A minibinder against the heat-shock protein Hsp15

The starting design is a 64-residue minibinder that lays three helices against bacterial Hsp15.

Target sequence: MTDCESTVRVDKWLWATRIFKTRSLASESCKAGKVKVADLKAKPSREVTPGDIITVRKNGVNMRLKVLEIIEKRVGAKTVAEYLKDLTPEEDYAAAREHRKTMPQFSRSSSTPRPTRKERQAWEEFFAKENK

Starting binder sequence: PYPPPEEMSDDELDHMIRVLKRVIRRAIREGHVAVAKMGLEYFMLYWGDADMYMIFYRRIAALQ

The two are predicted to dock like this:
């Protein structure tokens, strides 16, 4: 078995370990400079191997992740810890959770808690046009 | 109502996220505040990125 040939693309590994919901989201995050390997911006095709440190800017958190093992198939949430060690300080997650609770939202009035028929119709027209 | 993200294939989810971004941007450009707000709610459900949420939020709020 040749360990030097055991690698996987960073975008695939981030998807496989459930950091991103899709391969495309992982790839786009790499292209946007939100993913670094060894503190260097990583192209989606950058290969990773056990021991590598990956940083990911996601959802207001600067995550720091250690590759424990490579994997090319998306795993269930219960088994992620076999492949990934999360080095992110828990206080960073806690701060992001508090920030999200205080993020402003557009409130609907108590008299119209749901979109009106006219608003739903406008939504459908916009959505249909862009859904080509 | 659209399928929840966990019931979507990768291609379907990628497409939905792309469409939602385009709808939000167009609604902002055209001043359609209600559509932009609905799009932002869907965007958070499917993508959930707090940084991008705040960018869209600020732009929509500026229309009011």
């Amino acid at each position: 078995m040749t360990d030097c040939e055991s690698t996987v693309r960073v975008d695939k590994w981030l998807w496989a370990t459930r950091i991103f919901k899709t391969r495309s989201l992982a790839s786009e995050s790499c292209k946007a400079g939100k993913v670094k390997v060894a503190d260097l911006k990583a192209k989606p095709s950058r290969e990773v191997t056990p021991g590598d440190i990956i940083t990911v800017r996601k959802n207001g958190v600067n995550m720091r992740l250690k590759v424990l093992e490579i994997i090319e198939k998306r795993v269930g949430a219960k088994t992620v810890a076999e492949y990934l060690k999360d080095l992110t300080p828990e206080e960073d997650y806690a701060a992001a959770r508090e920030h999200r609770k205080t993020m402003p939202q557009f409130s609907r009035s108590s008299s119209t808690p749901r979109p009106t028929r006219k608003e739903r119709q406008a939504w459908e027209e916009f959505f249909a046009k862009e859904n080509k | 109502p659209y399928p929840p993200p966990e019931e979507m294939s990768d291609d379907e989810l990628d497409h939905m996220i792309r469409v939602l971004k385009r709808v939000i941007r167009r609604a902002i450009r055209e001043g359609h505040v209600a559509v932009a707000k609905m799009g932002l709610e869907y965007f958070m459900l499917y993508w959930g990125d707090a940084d991008m949420y705040m960018i869209f939020y600020r732009r929509i709020a500026a229309l009011q």

The binder's first helix runs from target K21 and T22 to an aromatic patch formed by target W123, F126 and F127. Its second helix shares that patch and reaches target F106, while its third follows the target loop from M103 to F106 and begins beside target N59.

All structures and outcomes here come from computation, not from measurement. Each mutant is made from, and compared with, the incumbent, the best design so far. Mutations are always in the binder, and residues numbered above 64 always belong to the target.

The first mutation, V23→I, enlarges a valine that rests against target W123, F126, F127 and E130. The predicted outcome is a gain of affinity, and the mutant becomes the incumbent. Isoleucine keeps the same neighbours, and its extra carbon probably fills the space among the rings better. Far away, binder D49 gains a hydrogen bond to the backbone of target N59.

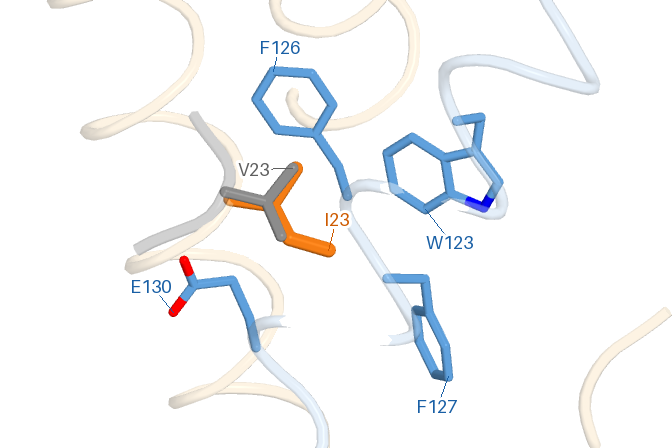
V23→I is shown with the old side chain gray, the new one orange, and target W123, F126, F127 and E130 blue. These views use one predicted model apiece and draw its polar contacts as dashes; the text counts only contacts that most of the models share.

V19→T + A50→E changes a valine touching target F127, E130 and N131, and an alanine that touches target N59 and M103 and hydrogen-bonds to N59 through its backbone. Here the pair lowers predicted binding. Both new residues keep those neighbours, but the backbone bond at position 50 disappears. That loss, or a hydroxyl placed against F127, could be responsible.

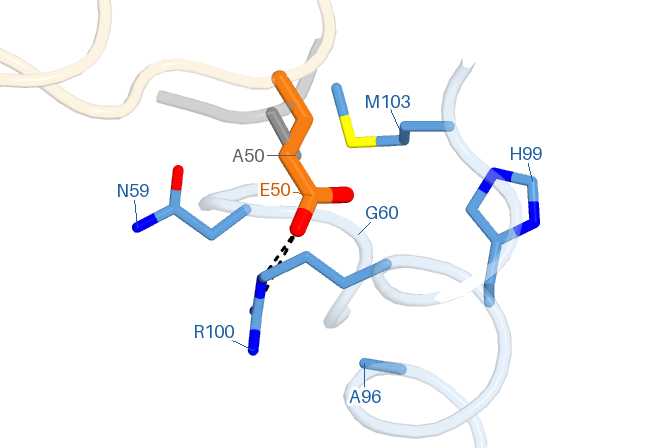
A50→E is shown with target N59, H99, R100 and M103.

H15→R + A50→E repeats the alanine mutation and replaces a histidine hydrogen-bonded to target N131. The model says this weakens the interface. R15 only grazes N131, and E50 forms a salt bridge with target R100 but again lacks the backbone bond to target N59. The new charge pair apparently cannot offset the lost hydrogen bonds.

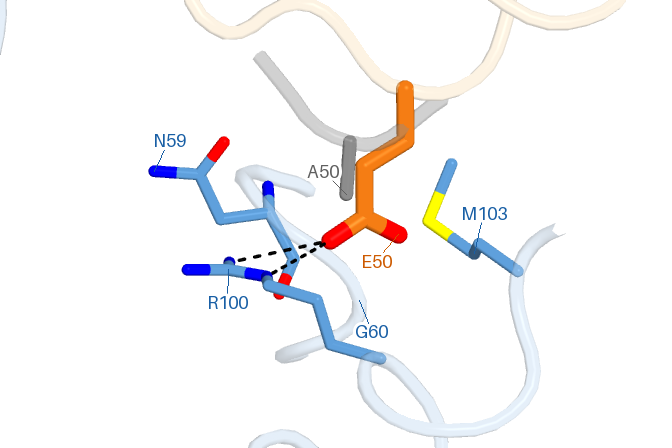
A50→E is shown with target N59, G60, R100 and M103.

D10→S + I23→L shortens an aspartate lying on target T22 and reshapes the isoleucine in the aromatic patch. The prediction is a loss of affinity. Serine scarcely reaches the target, and leucine keeps the rings but loses E130. Poorer fit at either site could explain the result.

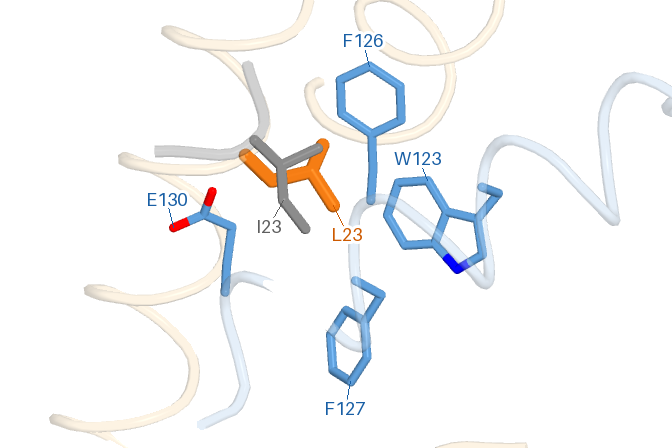
I23→L is shown with target W123, F126, F127 and E130.

E30→A + M54→A trims a glutamate resting on target F126 and a methionine resting on target M103 and P104. Here computed binding falls sharply. A30 has no lasting contact, A54 merely brushes M103, and binder W47 leaves target F20 and L25. Lost nonpolar packing is the likely cost, though the two mutations cannot be separated.

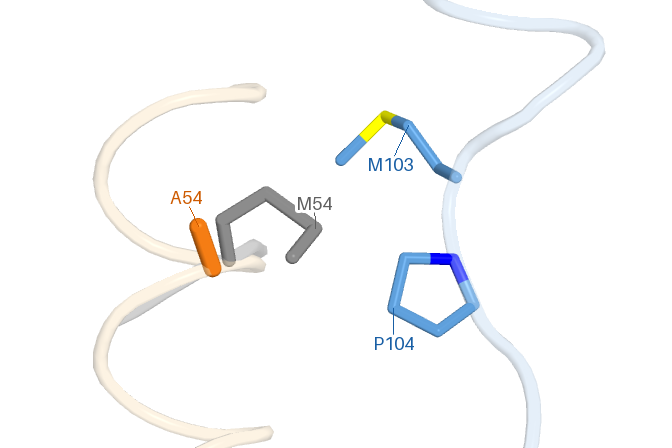
M54→A is shown with target M103 and P104.

A27→Q + Y57→N replaces an alanine against target F126 and a tyrosine spanning target P104, Q105 and F106. The model says the interface weakens greatly, and it cannot place the binder reliably. With no new contacts to inspect, crowding at position 27 and the missing ring at 57 remain conjectures.

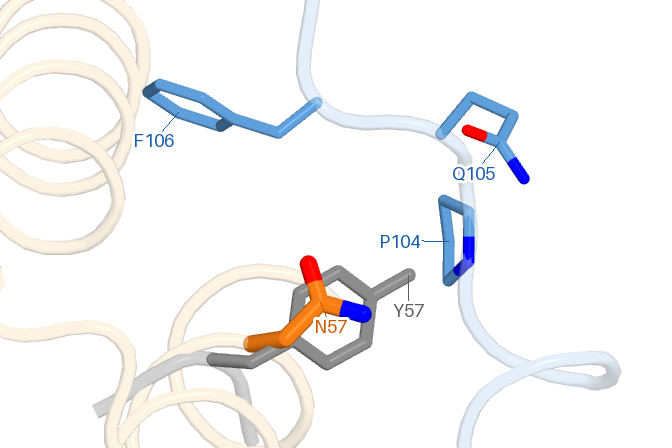
Y57→N is shown with target P104, Q105 and F106.

W47→A + A50→E removes a tryptophan lying on target F20 and L25 and again changes the alanine beside target N59 and M103. The predicted outcome is higher affinity, and both mutations are carried forward. E50 now holds the R100 salt bridge and the backbone bond to target N59 together, and binder G48 adds its own backbone bond to that asparagine. A47 makes little contact, so removing the bulky ring may let the adjoining turn settle into a position that suits glutamate.

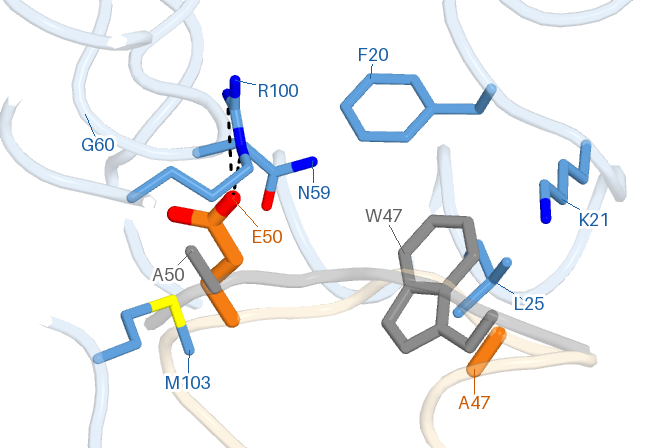
W47→A and A50→E are shown with target F20, L25, N59, R100 and M103.

L13→S + G39→L exchanges a leucine on target T22 and a glycine just within reach of target W123. Here predicted binding drops steeply, and no trustworthy arrangement of the complex emerges. Serine may give up useful packing, or leucine may find no room where glycine sat.

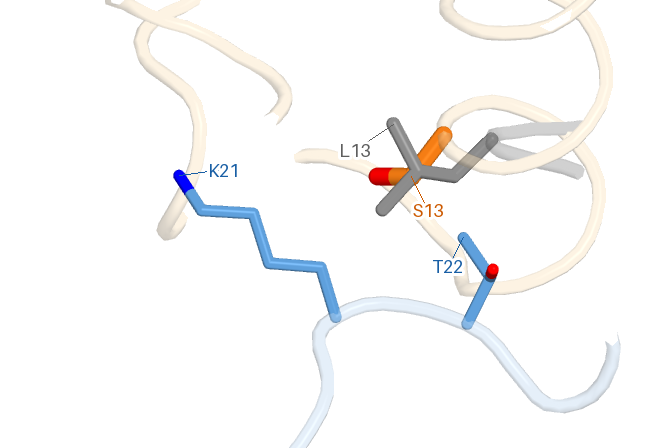
L13→S is shown with target K21 and T22.

H15→R, now alone, replaces the histidine bonded to target N131. The model says the interface stays about as strong, and the incumbent is kept. Arginine hydrogen-bonds to both the side chain and the backbone of N131, apparently an even trade. This hints that the earlier H15→R + A50→E mutant suffered from having E50 while W47 was still present.

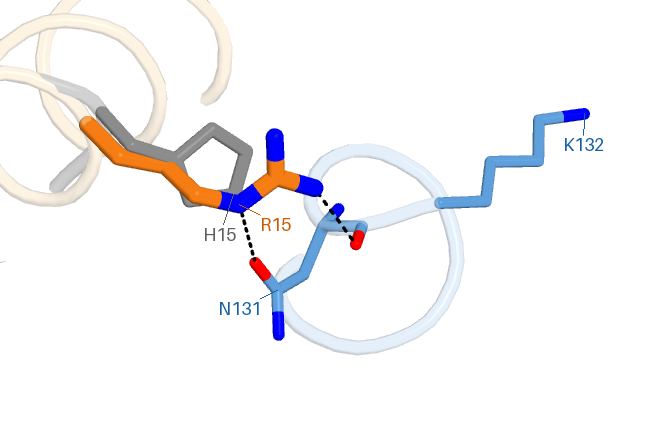
H15→R is shown with target N131 and K132.

I17→Q + Y53→F alters an isoleucine that skims target T22 and L25, and a tyrosine that lies on target M103 and hydrogen-bonds to the P104 backbone. The prediction is a large loss of affinity. Q17 settles on target L25, but F53 loses both of the tyrosine's contacts, and the binder's packing around F106 rearranges. The hydroxyl may hold this target loop in register, although glutamine could share the blame.

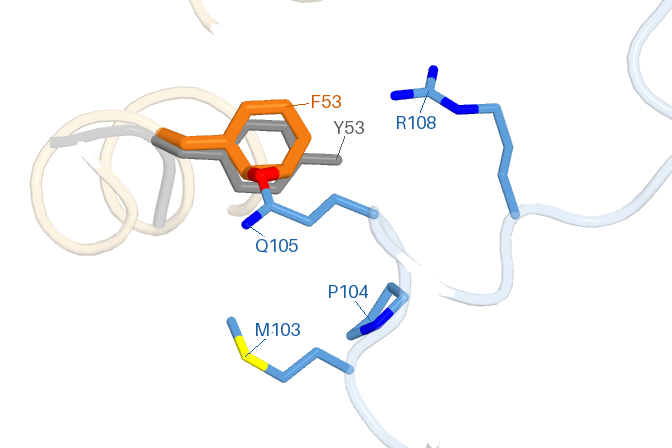
Y53→F is shown with target M103, P104, Q105 and R108.

E41→L + E50→A removes two glutamates, one at the edge of target F106 and the other paired with target R100. Here the mutations lower modelled binding. L41 finds no stable partner, while A50 keeps target N59 and M103 but loses R100. The missing salt bridge is the simplest explanation.

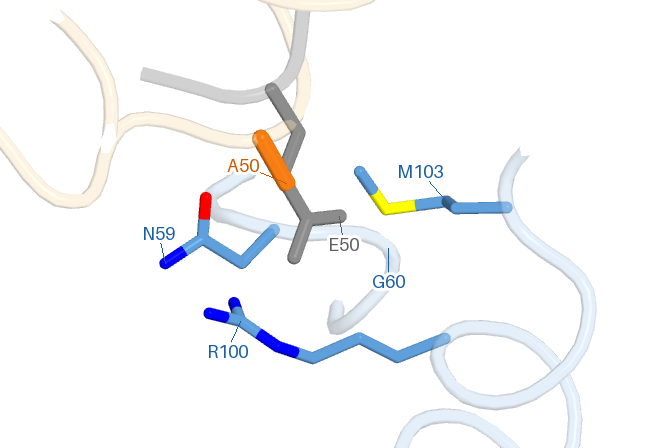
E50→A is shown with target N59, G60, R100 and M103.

Y57→L changes only the tyrosine across target P104, Q105 and F106. The model says it weakens the interface. Leucine still meets P104 and F106 but misses Q105, while binder Y53 loses its hydrogen bond and binder A61 leaves F106. The broad ring seems to support neighbouring contacts in a way that a smaller hydrophobic group cannot.

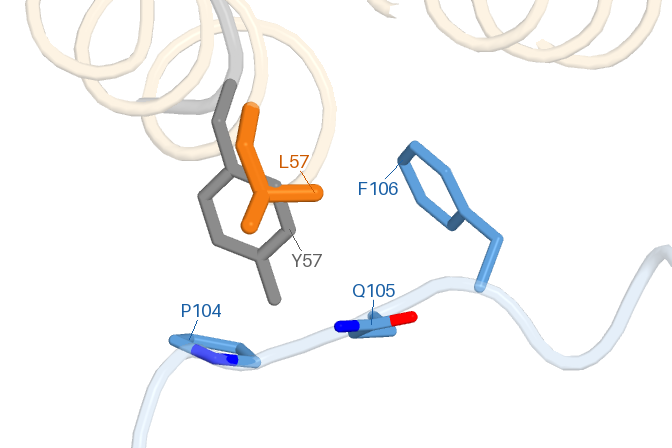
Y57→L is shown with target P104, Q105 and F106.

R22→N + Y53→W replaces an arginine salt-bridged and hydrogen-bonded to target E130, together with the tyrosine on target M103 and P104. The predicted outcome is reduced affinity. N22 touches E130 without either polar interaction, and W53 hardly meets P104. Like phenylalanine, tryptophan fails to reproduce the tyrosine's hydrogen bond, suggesting that a ring alone is insufficient, though either mutation may contribute.

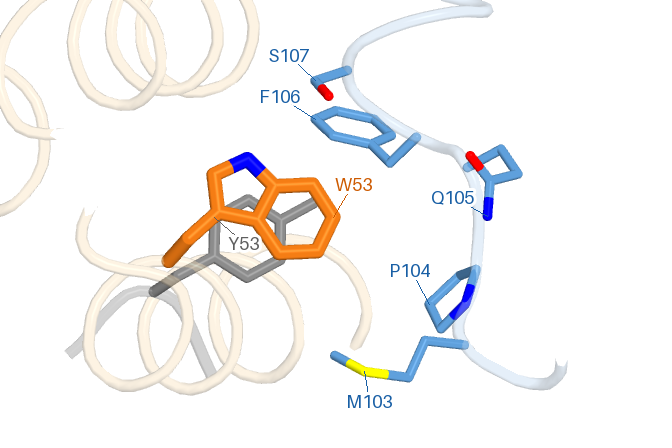
Y53→W is shown with target M103, P104, Q105 and F106.

K37→Q + G48→D changes a lysine against target F106 and the loop glycine whose backbone bonds to target N59. Here the pair raises predicted binding and becomes the incumbent. Q37 stays on F106, while D48 keeps the backbone bond and adds a side-chain hydrogen bond to target N59 and a salt bridge to R100. These additions plausibly explain the gain, but neither mutation is tested alone.

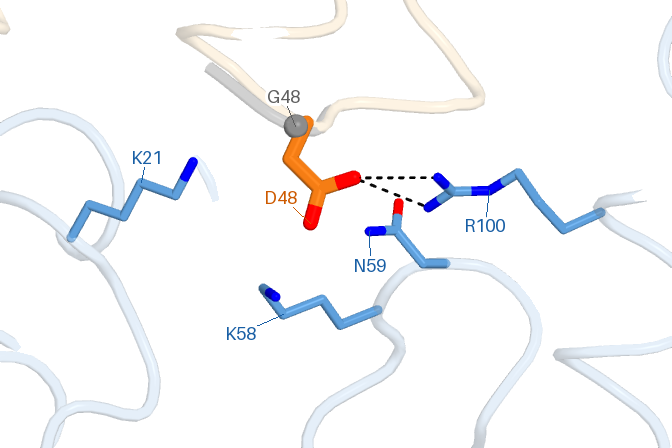
G48→D is shown with target K21, K58, N59 and R100.

L13→V + I23→E shortens the leucine on target K21 and T22 and replaces the isoleucine among target W123, F126, F127 and E130. The model says the interface becomes far weaker. V13 retains only target T22, E23 retains only W123, and binder Y2 loses its hydrogen bond to W123. A carboxylate is costly to strip of water and probably ill suited to aromatic rings beside the acidic E130.

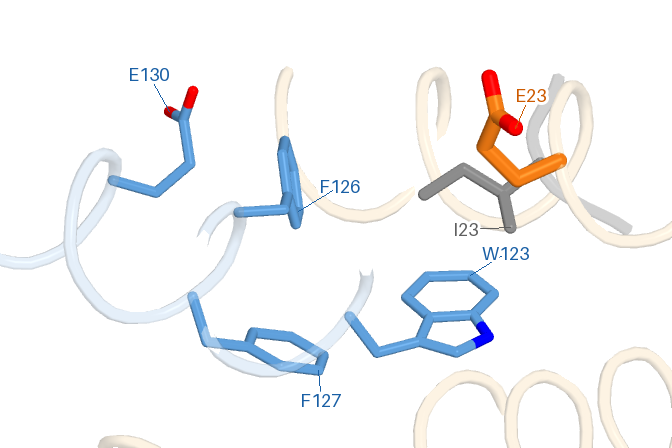
I23→E is shown with target W123, F126, F127 and E130.

Q37→K + E50→A returns two positions to their starting residues, removing the glutamine on target F106 and the glutamate paired with target R100. The prediction is a large loss of affinity. Lysine still touches F106, whereas alanine again gives up R100. This suggests that binder D48 cannot stand in for E50, although the restored positive charge may also matter.

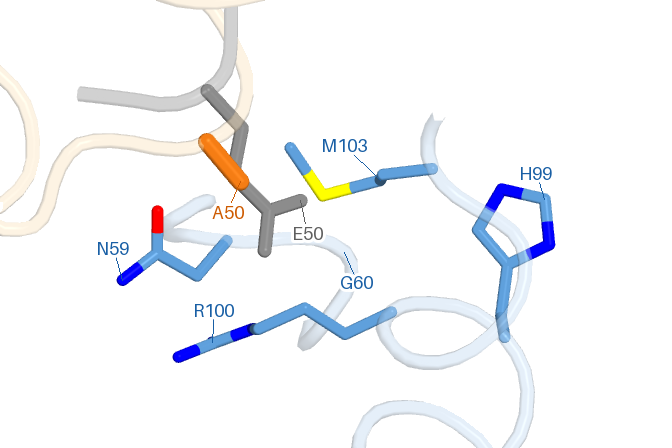
E50→A is shown with target N59, H99, R100 and M103.

V19→N + M54→V alters the valine on target F127, E130 and N131 and the methionine on target M103 and P104. Here expected binding falls a long way. Binder N19 hydrogen-bonds to N131 but abandons the valine's packing, and V54 only just reaches M103. As in the earlier mutants at these positions, polarity at 19 and a shorter side chain at 54 are both plausible costs.

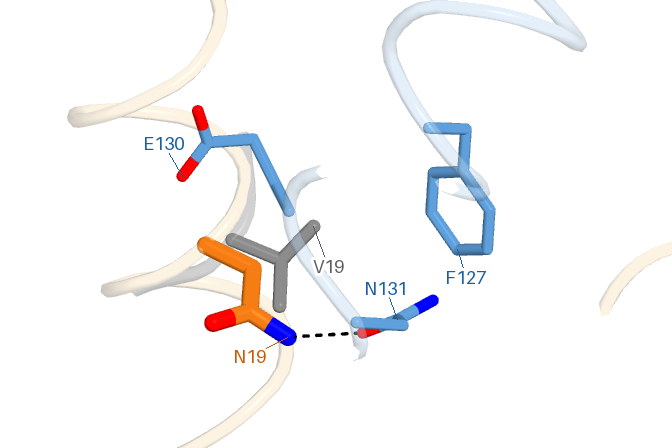
V19→N is shown with target F127, E130 and N131.

The best design overall carries V23→I + K37→Q + W47→A + G48→D + A50→E. It is predicted to bind far better than the starting design, and its interface is modelled with confidence.

Final binder sequence: PYPPPEEMSDDELDHMIRVLKRIIRRAIREGHVAVAQMGLEYFMLYADDEDMYMIFYRRIAALQ

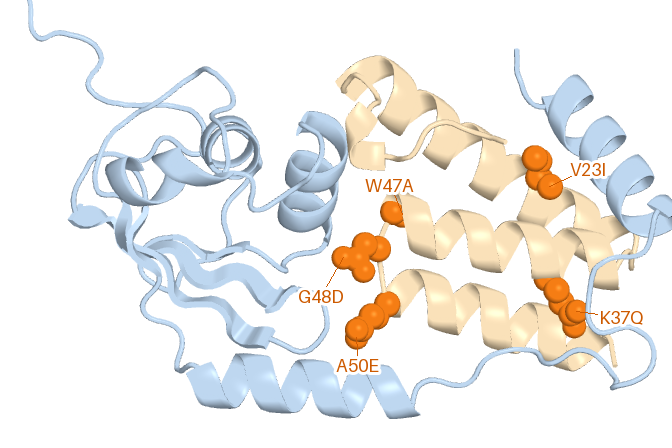
The final complex is shown with the target pale blue, the binder pale orange, and the side chains that differ from the start as orange spheres.

The predictions favor a binder that serves three parts of Hsp15. Against target W123, F126 and F127, they favor nonpolar side chains, with isoleucine at binder position 23 and probably valine at 19. Along the target loop from M103 to F106, they favor tyrosine at binder position 53 for its hydrogen bond, methionine at 54 for its reach, and tyrosine at 57 for its breadth. Beside target N59 and R100, they favor the acidic binder residues D48 and E50, in a design that also carries Q37 and A47; E50 appears useful only once W47 is gone.

Designs fare worse in the predictions when they put polar or charged groups into the aromatic patch, shorten M54, replace Y53 or Y57, remove the established E50, or shrink L13. Larger residues at the binder's A27 and G39 are also suspect. Most of these lessons come from paired mutations, so the firmest are the two preferences isolated by single mutants: isoleucine over valine at 23, and tyrosine over leucine at 57.